# Nanobody variants against a TPM domain-containing protein

The target was a TPM domain-containing protein from Alcaligenaceae, possibly a single domain of it.

Target sequence: MAGNKLINSLGITQLSGVLIKRKYFNDRAVAELESYIRESETKHKAELVVAIETLPPSGQTLSQERALEVFGRLRVWDTPLNSGVLLYINLSVRTIEIIADRGIEVSNASWQSVCSGISTHFAQKQYMIGLKKGIEEITELLAENHMEDIENPEENRLSNKPHFL

Starting nanobody, numbered sequentially along the chain: EVQLQESGGGLVQAGGSLRLSCAASGRTSRITSYGWFRQAPGKEREFVAEIFLLLGGTYYADSVKGRFTISRDNAKNTVYLQMNSLKPEDTAVYYCAAERSYFGDALYWGQGTQVTVSS

A model of the two together, with the target as the first chain:
Amino acid sequence: MAGNKLINSLGITQLSGVLIKRKYFNDRAVAELESYIRESETKHKAELVVAIETLPPSGQTLSQERALEVFGRLRVWDTPLNSGVLLYINLSVRTIEIIADRGIEVSNASWQSVCSGISTHFAQKQYMIGLKKGIEEITELLAENHMEDIENPEENRLSNKPHFL
Amino acid sequence: EVQLQESGGGLVQAGGSLRLSCAASGRTSRITSYGWFRQAPGKEREFVAEIFLLLGGTYYADSVKGRFTISRDNAKNTVYLQMNSLKPEDTAVYYCAAERSYFGDALYWGQGTQVTVSS
């Protein structure tokens, strides 16, 4: 029956993301990610938010559209210098998006390169390695290419914990 | 504009150790990471280890994890690969690599150093 095929497909996809989270993102791994995000923010003036979603996007929502929704939902826009950056990851469909607010002067090509590097590691089931390398590369881009003048940027307004959705 | 010089390769018996060095010179100020790669005869070059300079993260291929350690001497612009418990399958030419700015085309390679592990 067509309904059973759709339900089984969605269930398989949903199970894949949940299983990846259970296997690779235990409490120690999550604490390590939080430490990387916190250390990253000592090297630049942006606010880095990492969001990891385990369920597939509903309907035909594109990964970039979902990342923009998450950017709004997690209030990544709520920074005094428009300096929020979201790294959005969907484990079930293996998509990676980076959304940067308008105070960040890093090219889309640079962000796409970071996402591509993470995706390569994810294809090899190297989830934590890929994320940590991605955070290091984002940090370098923010430290070197943050071109807007910022007079008093020292408040961290966003959570350093990775967000599981 | 970045020059990398490997040293420390040689012949060693299985179970032994070697320490490779890679000295960086030239325009090193924007290097973001150093890495070691290796290439055995008839095989593709494969990742071995990497160290990121800004956050200090280290990363290893599964085949060498627990046996190899990458480290760096900040004062000397030198990166090391300590190779312990060597196996014949570790026999390869080992290459130092450096990346500037971010992931992409700014990748520099040394000329390589031969490591041969005899049984």

All structures and binding effects described here were computed, and none was measured.

Variant 1. Y59->W + F103->R was disfavored by the calculation relative to the starting design. In CDR2, Y59 had hydrogen-bonded to target Y36 and rested against I129 and K133, while F103 in CDR3 only grazed target S113. Tryptophan is bulkier and lacks tyrosine's hydroxyl, which may have mattered, but the variant could not be placed reliably. The start remained the current lead.

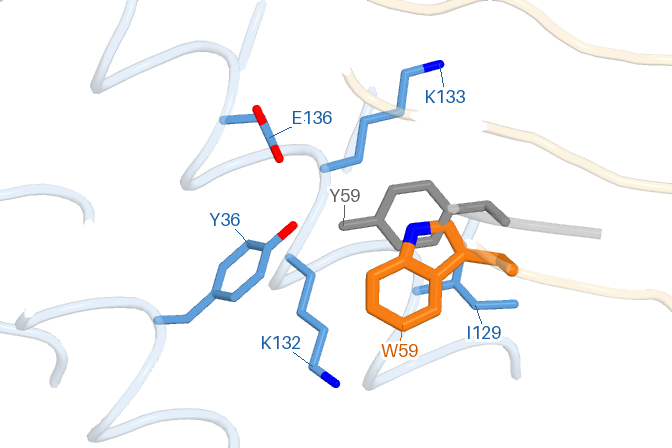
Y59->W near target Y36, I129 and K133, with the old side chain gray, the new one orange and target residues blue. These views use one predicted model apiece and draw its polar contacts as dashes; the text follows the consensus of the predictions, so the two can differ.

Variant 2. L54->F + G57->A, both in CDR2, gave a predicted loss. L54 had lain against target K43, T139 and E140, and the backbone of G57 hydrogen-bonded to target E136. Added bulk could have crowded the loop, though no dependable pose emerged to show this.

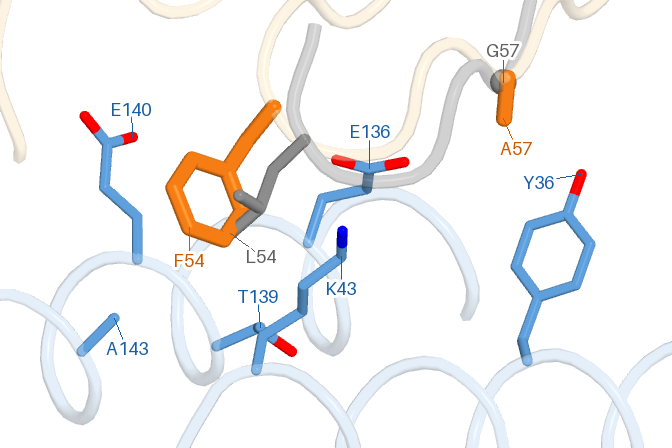
L54->F + G57->A with target K43, E136, T139 and E140.

Variant 3. With L54->Q + G104->R, predicted binding was weaker. Glutamine put a neutral polar group where leucine had met target K43, T139 and E140, and G104 in CDR3 had no consistent contact to lose. The modelled pose was uncertain, leaving the cause open.

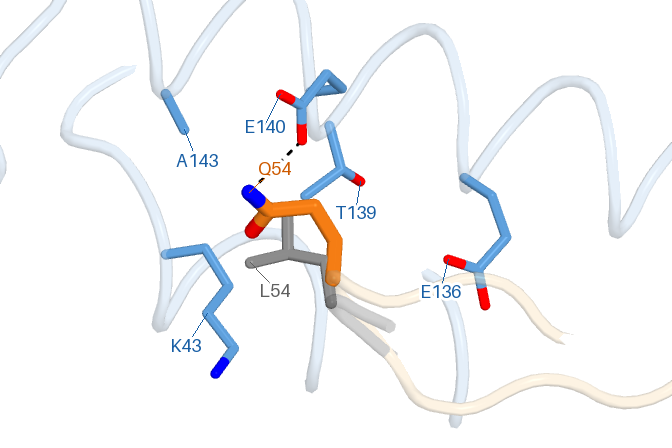
L54->Q beside target K43, T139 and E140.

Variant 4. E50->Q + G57->V was expected to be a weaker binder. It removed the charge behind the salt bridge from E50 in CDR2 to target K133, and added a branched side chain where G57 met target E136. Either could have hurt, and the complex was too uncertain to tell. None of these early changes was kept.

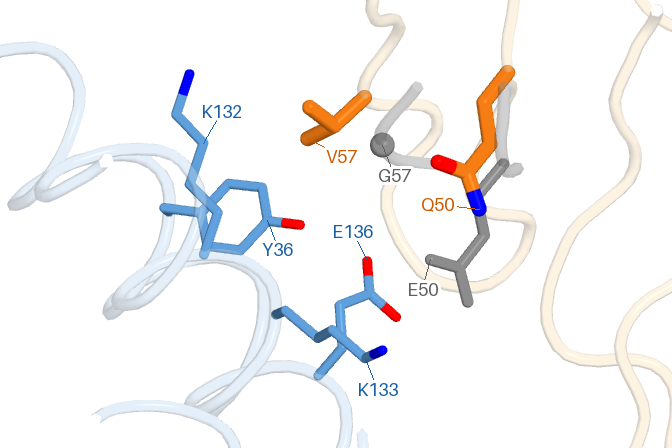
E50->Q + G57->V near target K133 and E136.

Variant 5. L54->R + S101->L brought a predicted gain and became the current lead. R54 preserved leucine's contacts with target K43, T139 and E140, reached A143 and formed a salt bridge with E140. Arginine's long stem and charged tip plausibly suited this acidic helix surface. In CDR3, S101 had only brushed target E144, whereas L101 settled against E137, E140 and L141. Both changes added contact, so neither could take sole credit.

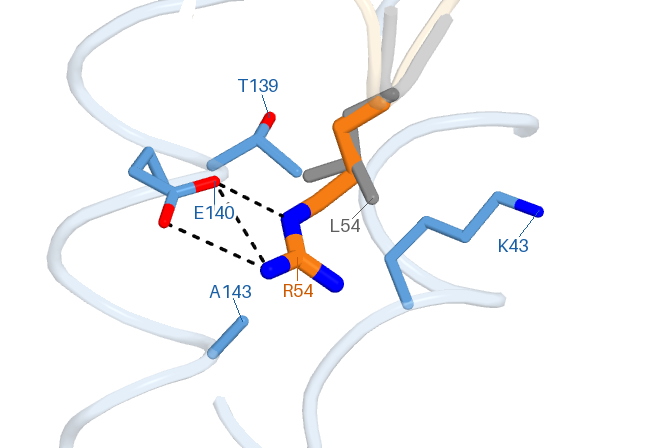
L54->R with target K43, T139, E140 and A143.

Variant 6. F52->H + G57->Y was strongly disfavored by the calculation and dropped. The ring of F52 in CDR2 had lain across target K133, E136 and E137, and histidine offered a smaller, more polar replacement. Tyrosine added considerable bulk at binder position 57. No trustworthy pose was found, but every replacement of G57 had now accompanied a predicted loss, hinting at little room there.

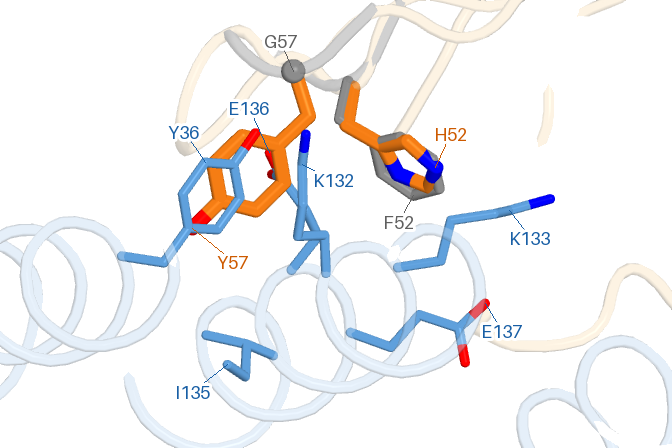
F52->H + G57->Y laid onto the earlier design's pose, near target Y36, K133, E136 and E137.

Variant 7. S33->R + G104->Q was expected to be a stronger binder and took over as the current lead. S33 in CDR1 had made no lasting contact, but R33 formed a salt bridge with target E137, despite also approaching the positive K133. An unfavorable proximity between binder E99 and target E137 disappeared. Q104, like the glycine before it, did not engage the target, so R33 was the likelier contributor, although it was not tested alone.

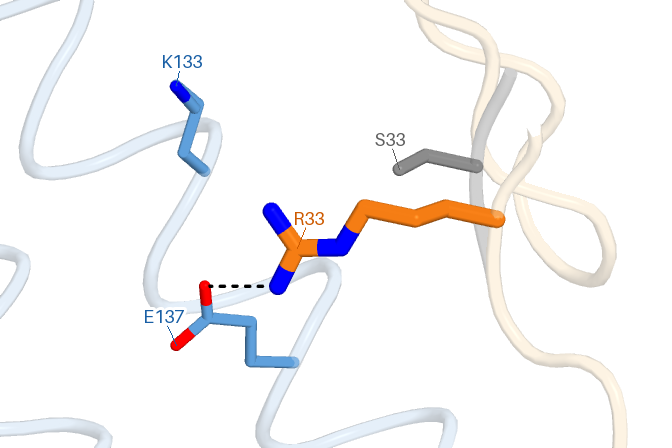
S33->R beside target K133 and E137.

Variant 8. R33->Y + Y102->G produced a predicted loss and was not kept. Y33 gave up the salt bridge to target E137 and found no other partner. In CDR3, Y102 had by now been resting on target L141 and E144, while G102 only skimmed S110 and L141. Binder Y59 gained a hydrogen bond to target E136, but this variant alone could not show which change carried the cost.

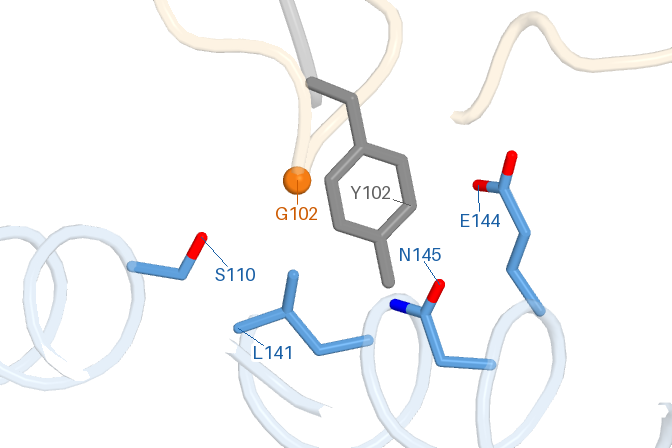
Y102->G near target S110, L141 and E144.

Variant 9. For L101->H + Y102->N, predicted binding was much weaker, and the current lead stood. L101 had been in contact with target E140 and L141, and Y102 with L141 and E144. Placing polar groups at both positions may have spoiled the nonpolar contact with L141, though the variant had no reliable pose to confirm it.

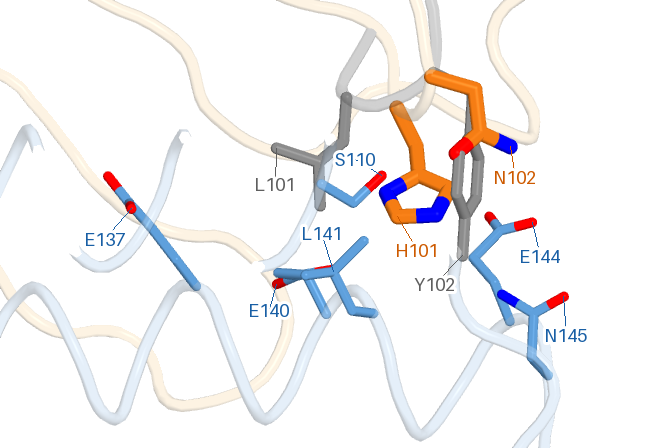
L101->H + Y102->N laid onto the earlier design's pose, near target E140, L141 and E144.

Variant 10. The calculation disfavored R30->H + T32->D, both in CDR1, and they were discarded. R30, originally salt-bridged to target E144, touched it only lightly in the current lead, and T32 sat against target E140. The variant bound in a different modelled pose, with H30 making no consistent contact and D32 grazing target R102. Aspartate may have been repelled by the acidic patch around E140.

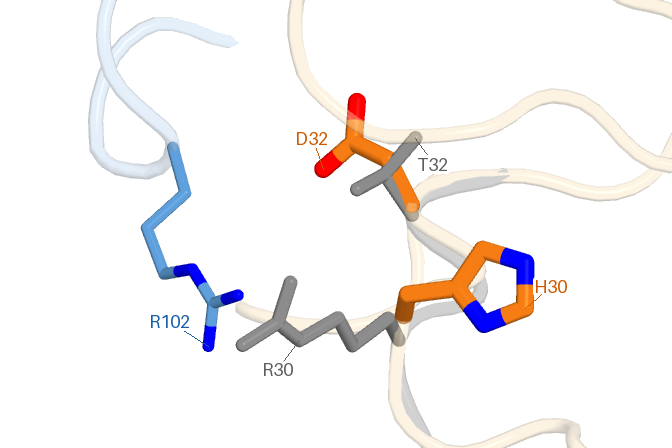
R30->H + T32->D with target R102, the old binder laid onto the new pose.

Variant 11. R54->K + L101->I left predicted binding about the same, so the current lead was retained. K54 kept arginine's backbone hydrogen bond to target E140 and its contact with E140 and A143, but lost the salt bridge and the contact with T139. I101 merely brushed target E144 instead of lying against E140 and L141. The thinner contacts did not explain the even result, and suggested that this particular salt bridge was dispensable.

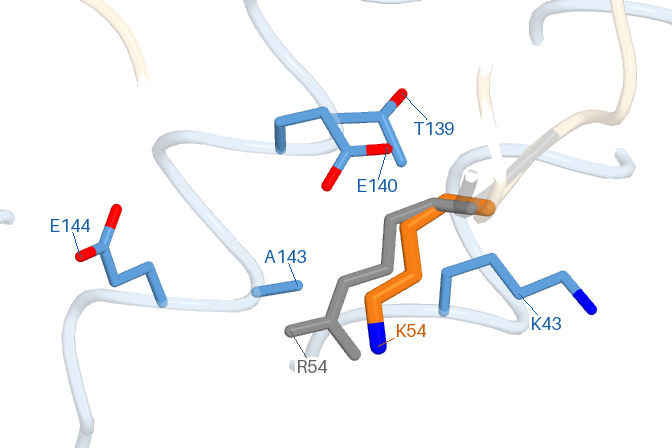
R54->K beside target T139, E140 and A143.

Variant 12. T32->S + Y102->G gave a large predicted gain and became the current lead. S32 stayed against target E140, as threonine had. G102 exchanged tyrosine's contact with target L141 and E144 for a light touch on S110 and L141, and binder Y59 gained contact with target E136. These contacts hardly accounted for so large an effect, though smaller residues may have let the loops settle better. Since Y102->G also appeared in variant 8, the predicted loss there more plausibly came from replacing R33.

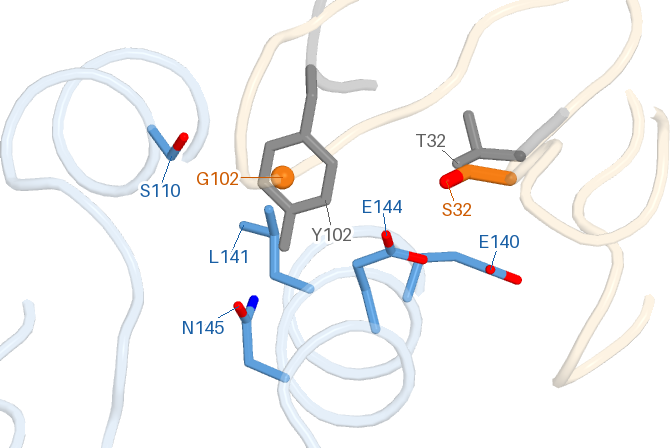
T32->S + Y102->G with target S110, E140, L141 and E144.

Variant 13. S32->Y + R33->K was expected to be a weaker binder and was set aside. Y32 still touched target E140, but K33, despite its charge, did not keep the salt bridge to target E137. In CDR2, L53 and R54 lost their backbone hydrogen bonds to E140, and F52 lost contact with E137. Binder L55 gained a backbone hydrogen bond to target E136, and Y59 reached target K132. The bulky tyrosine or the shorter lysine may have shifted CDR2 along the helix.

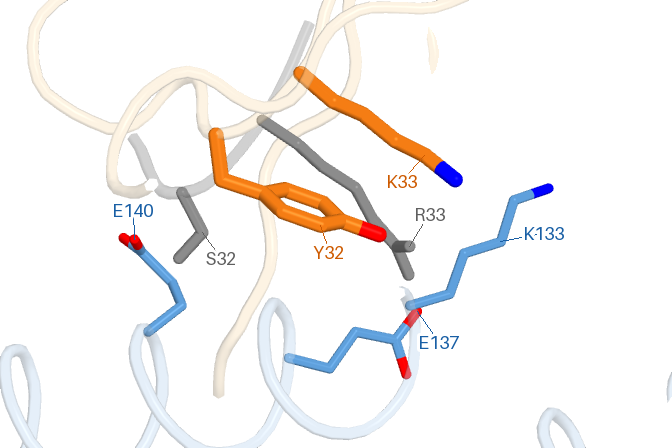
S32->Y + R33->K near target K133, E137 and E140.

Variant 14. R54->Y + F103->T led to a large predicted loss and was not carried forward. Y54 still lay against target T139, E140 and A143, but lost the contact with K43 and both the salt bridge and backbone hydrogen bond to E140. Binder L53 also lost its bond to E140, and Y59 traded target E136 for K132. T103 just reached target N145, where F103 had no regular contact. A rigid ring at position 54 may have seated CDR2 less well than a flexible, basic side chain.

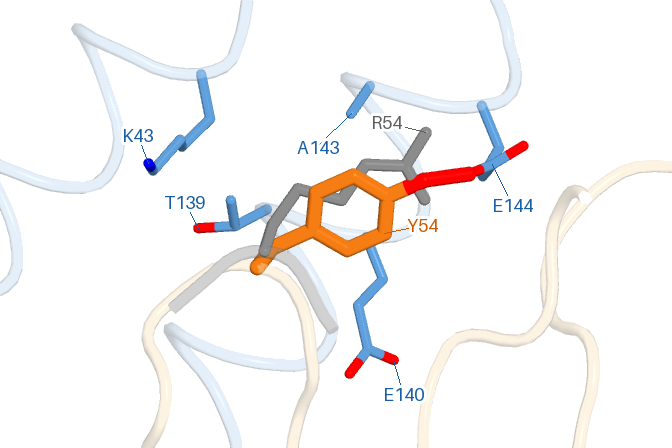
R54->Y with target K43, T139, E140 and A143.

Variant 15. With S32->T + G102->D, predicted binding was far weaker, and both changes were dropped. T32 touched target E140 just as serine had, while D102 lost glycine's slight contact with target S110 and L141. Those small differences did not explain the result. Restoring threonine may have undone part of the predicted gain in variant 12, or aspartate may have been unwelcome near the acidic helix.

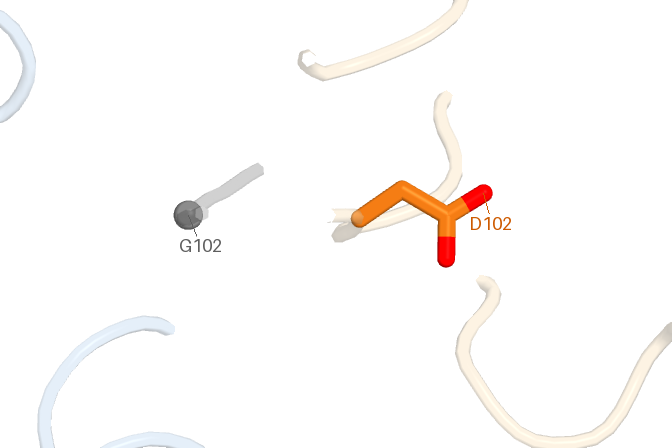
G102->D, with the old binder laid onto the new pose and no target residue close enough to be drawn.

Variant 16. G56->A + F103->N made no appreciable difference in the calculation, and the current lead stayed. A56 in CDR2 grazed target E136, as glycine had. Unlike phenylalanine, N103 hydrogen-bonded to target S107 and to the backbone of E105 and S107, while binder G102 gained a backbone hydrogen bond to target S110. Such peripheral bonds may only have replaced bonds to water.

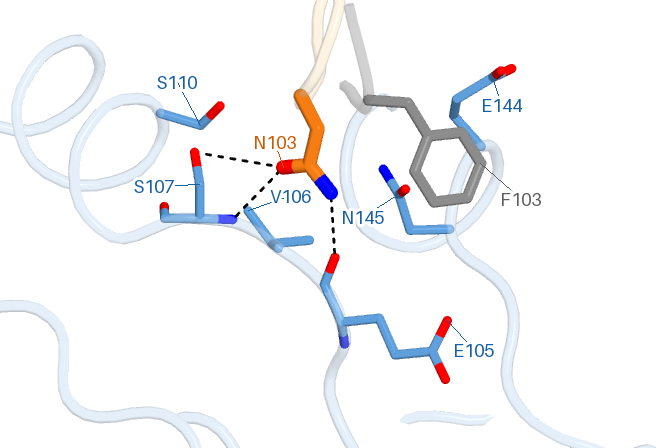
F103->N near target E105, S107 and S110.

Variant 17. E50->A + F103->Y was expected to be a much weaker binder and was not kept. Alanine could not form E50's salt bridge with target K133, while F103 had no stable contact to give up. The pose was unreliable, but the lost charge was the more plausible cause, in keeping with variant 4.

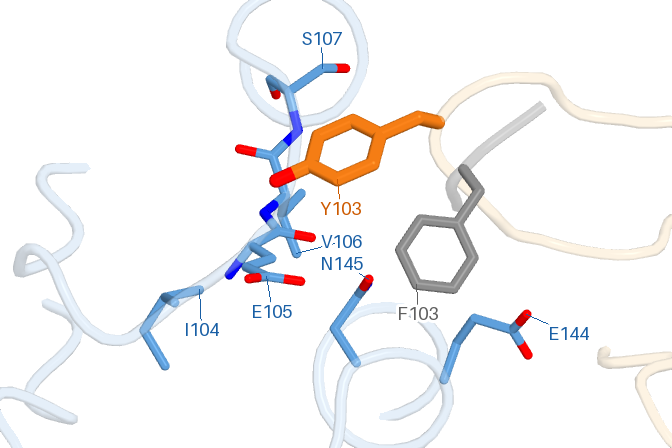
F103->Y laid onto the earlier design's pose, near target E105, S107, E144 and N145.

The best design overall was variant 12, carrying T32->S + S33->R + L54->R + S101->L + Y102->G + G104->Q. Its predicted binding was far stronger than that of the start, and its interface was modelled with confidence.

Final sequence: EVQLQESGGGLVQAGGSLRLSCAASGRTSRISRYGWFRQAPGKEREFVAEIFLRLGGTYYADSVKGRFTISRDNAKNTVYLQMNSLKPEDTAVYYCAAERLGFQDALYWGQGTQVTVSS

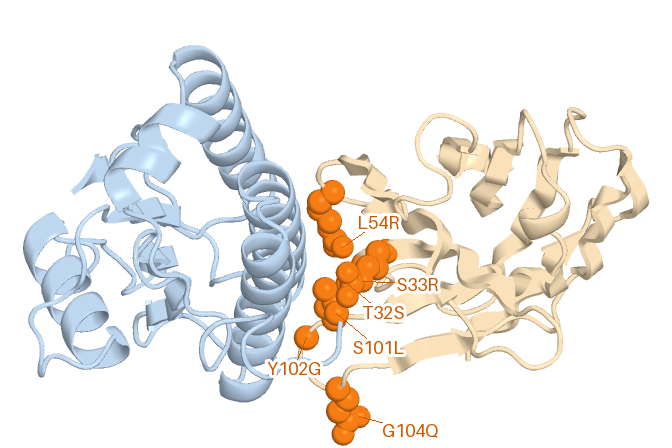
The whole final complex, with the target pale blue, the binder pale orange and side chains that differ from the start as orange spheres.

The predictions favored a binder that covered the target's helical surface from I129 to E144, together with Y36 to K43, and matched its charges. That meant glutamate at binder position 50 for target K133, and arginines at 30, 33 and 54 for target E144, E137 and E140. Lysine was tolerated at 54, but did not keep the salt bridge at 33.

CDR2 carried much of the modelled interface. F52 lay over target E136 and E137, L55 fitted between the two helices, and Y59 hydrogen-bonded to target Y36. The backbones of L53 and R54 bonded to target E140, and that of G57 to E136. Outside CDR2, the calculation favored an aliphatic residue at binder position 101, with leucine reaching target L141, and the small pairing of serine at 32 and glycine at 102.

Since changes always came in pairs, the cautions are inferences. The predictions argued against neutralizing E50, replacing G57 or R33, placing rings at binder position 54, and putting aspartate at 32 or 102. Extra hydrogen bonds from position 103 came with no predicted gain.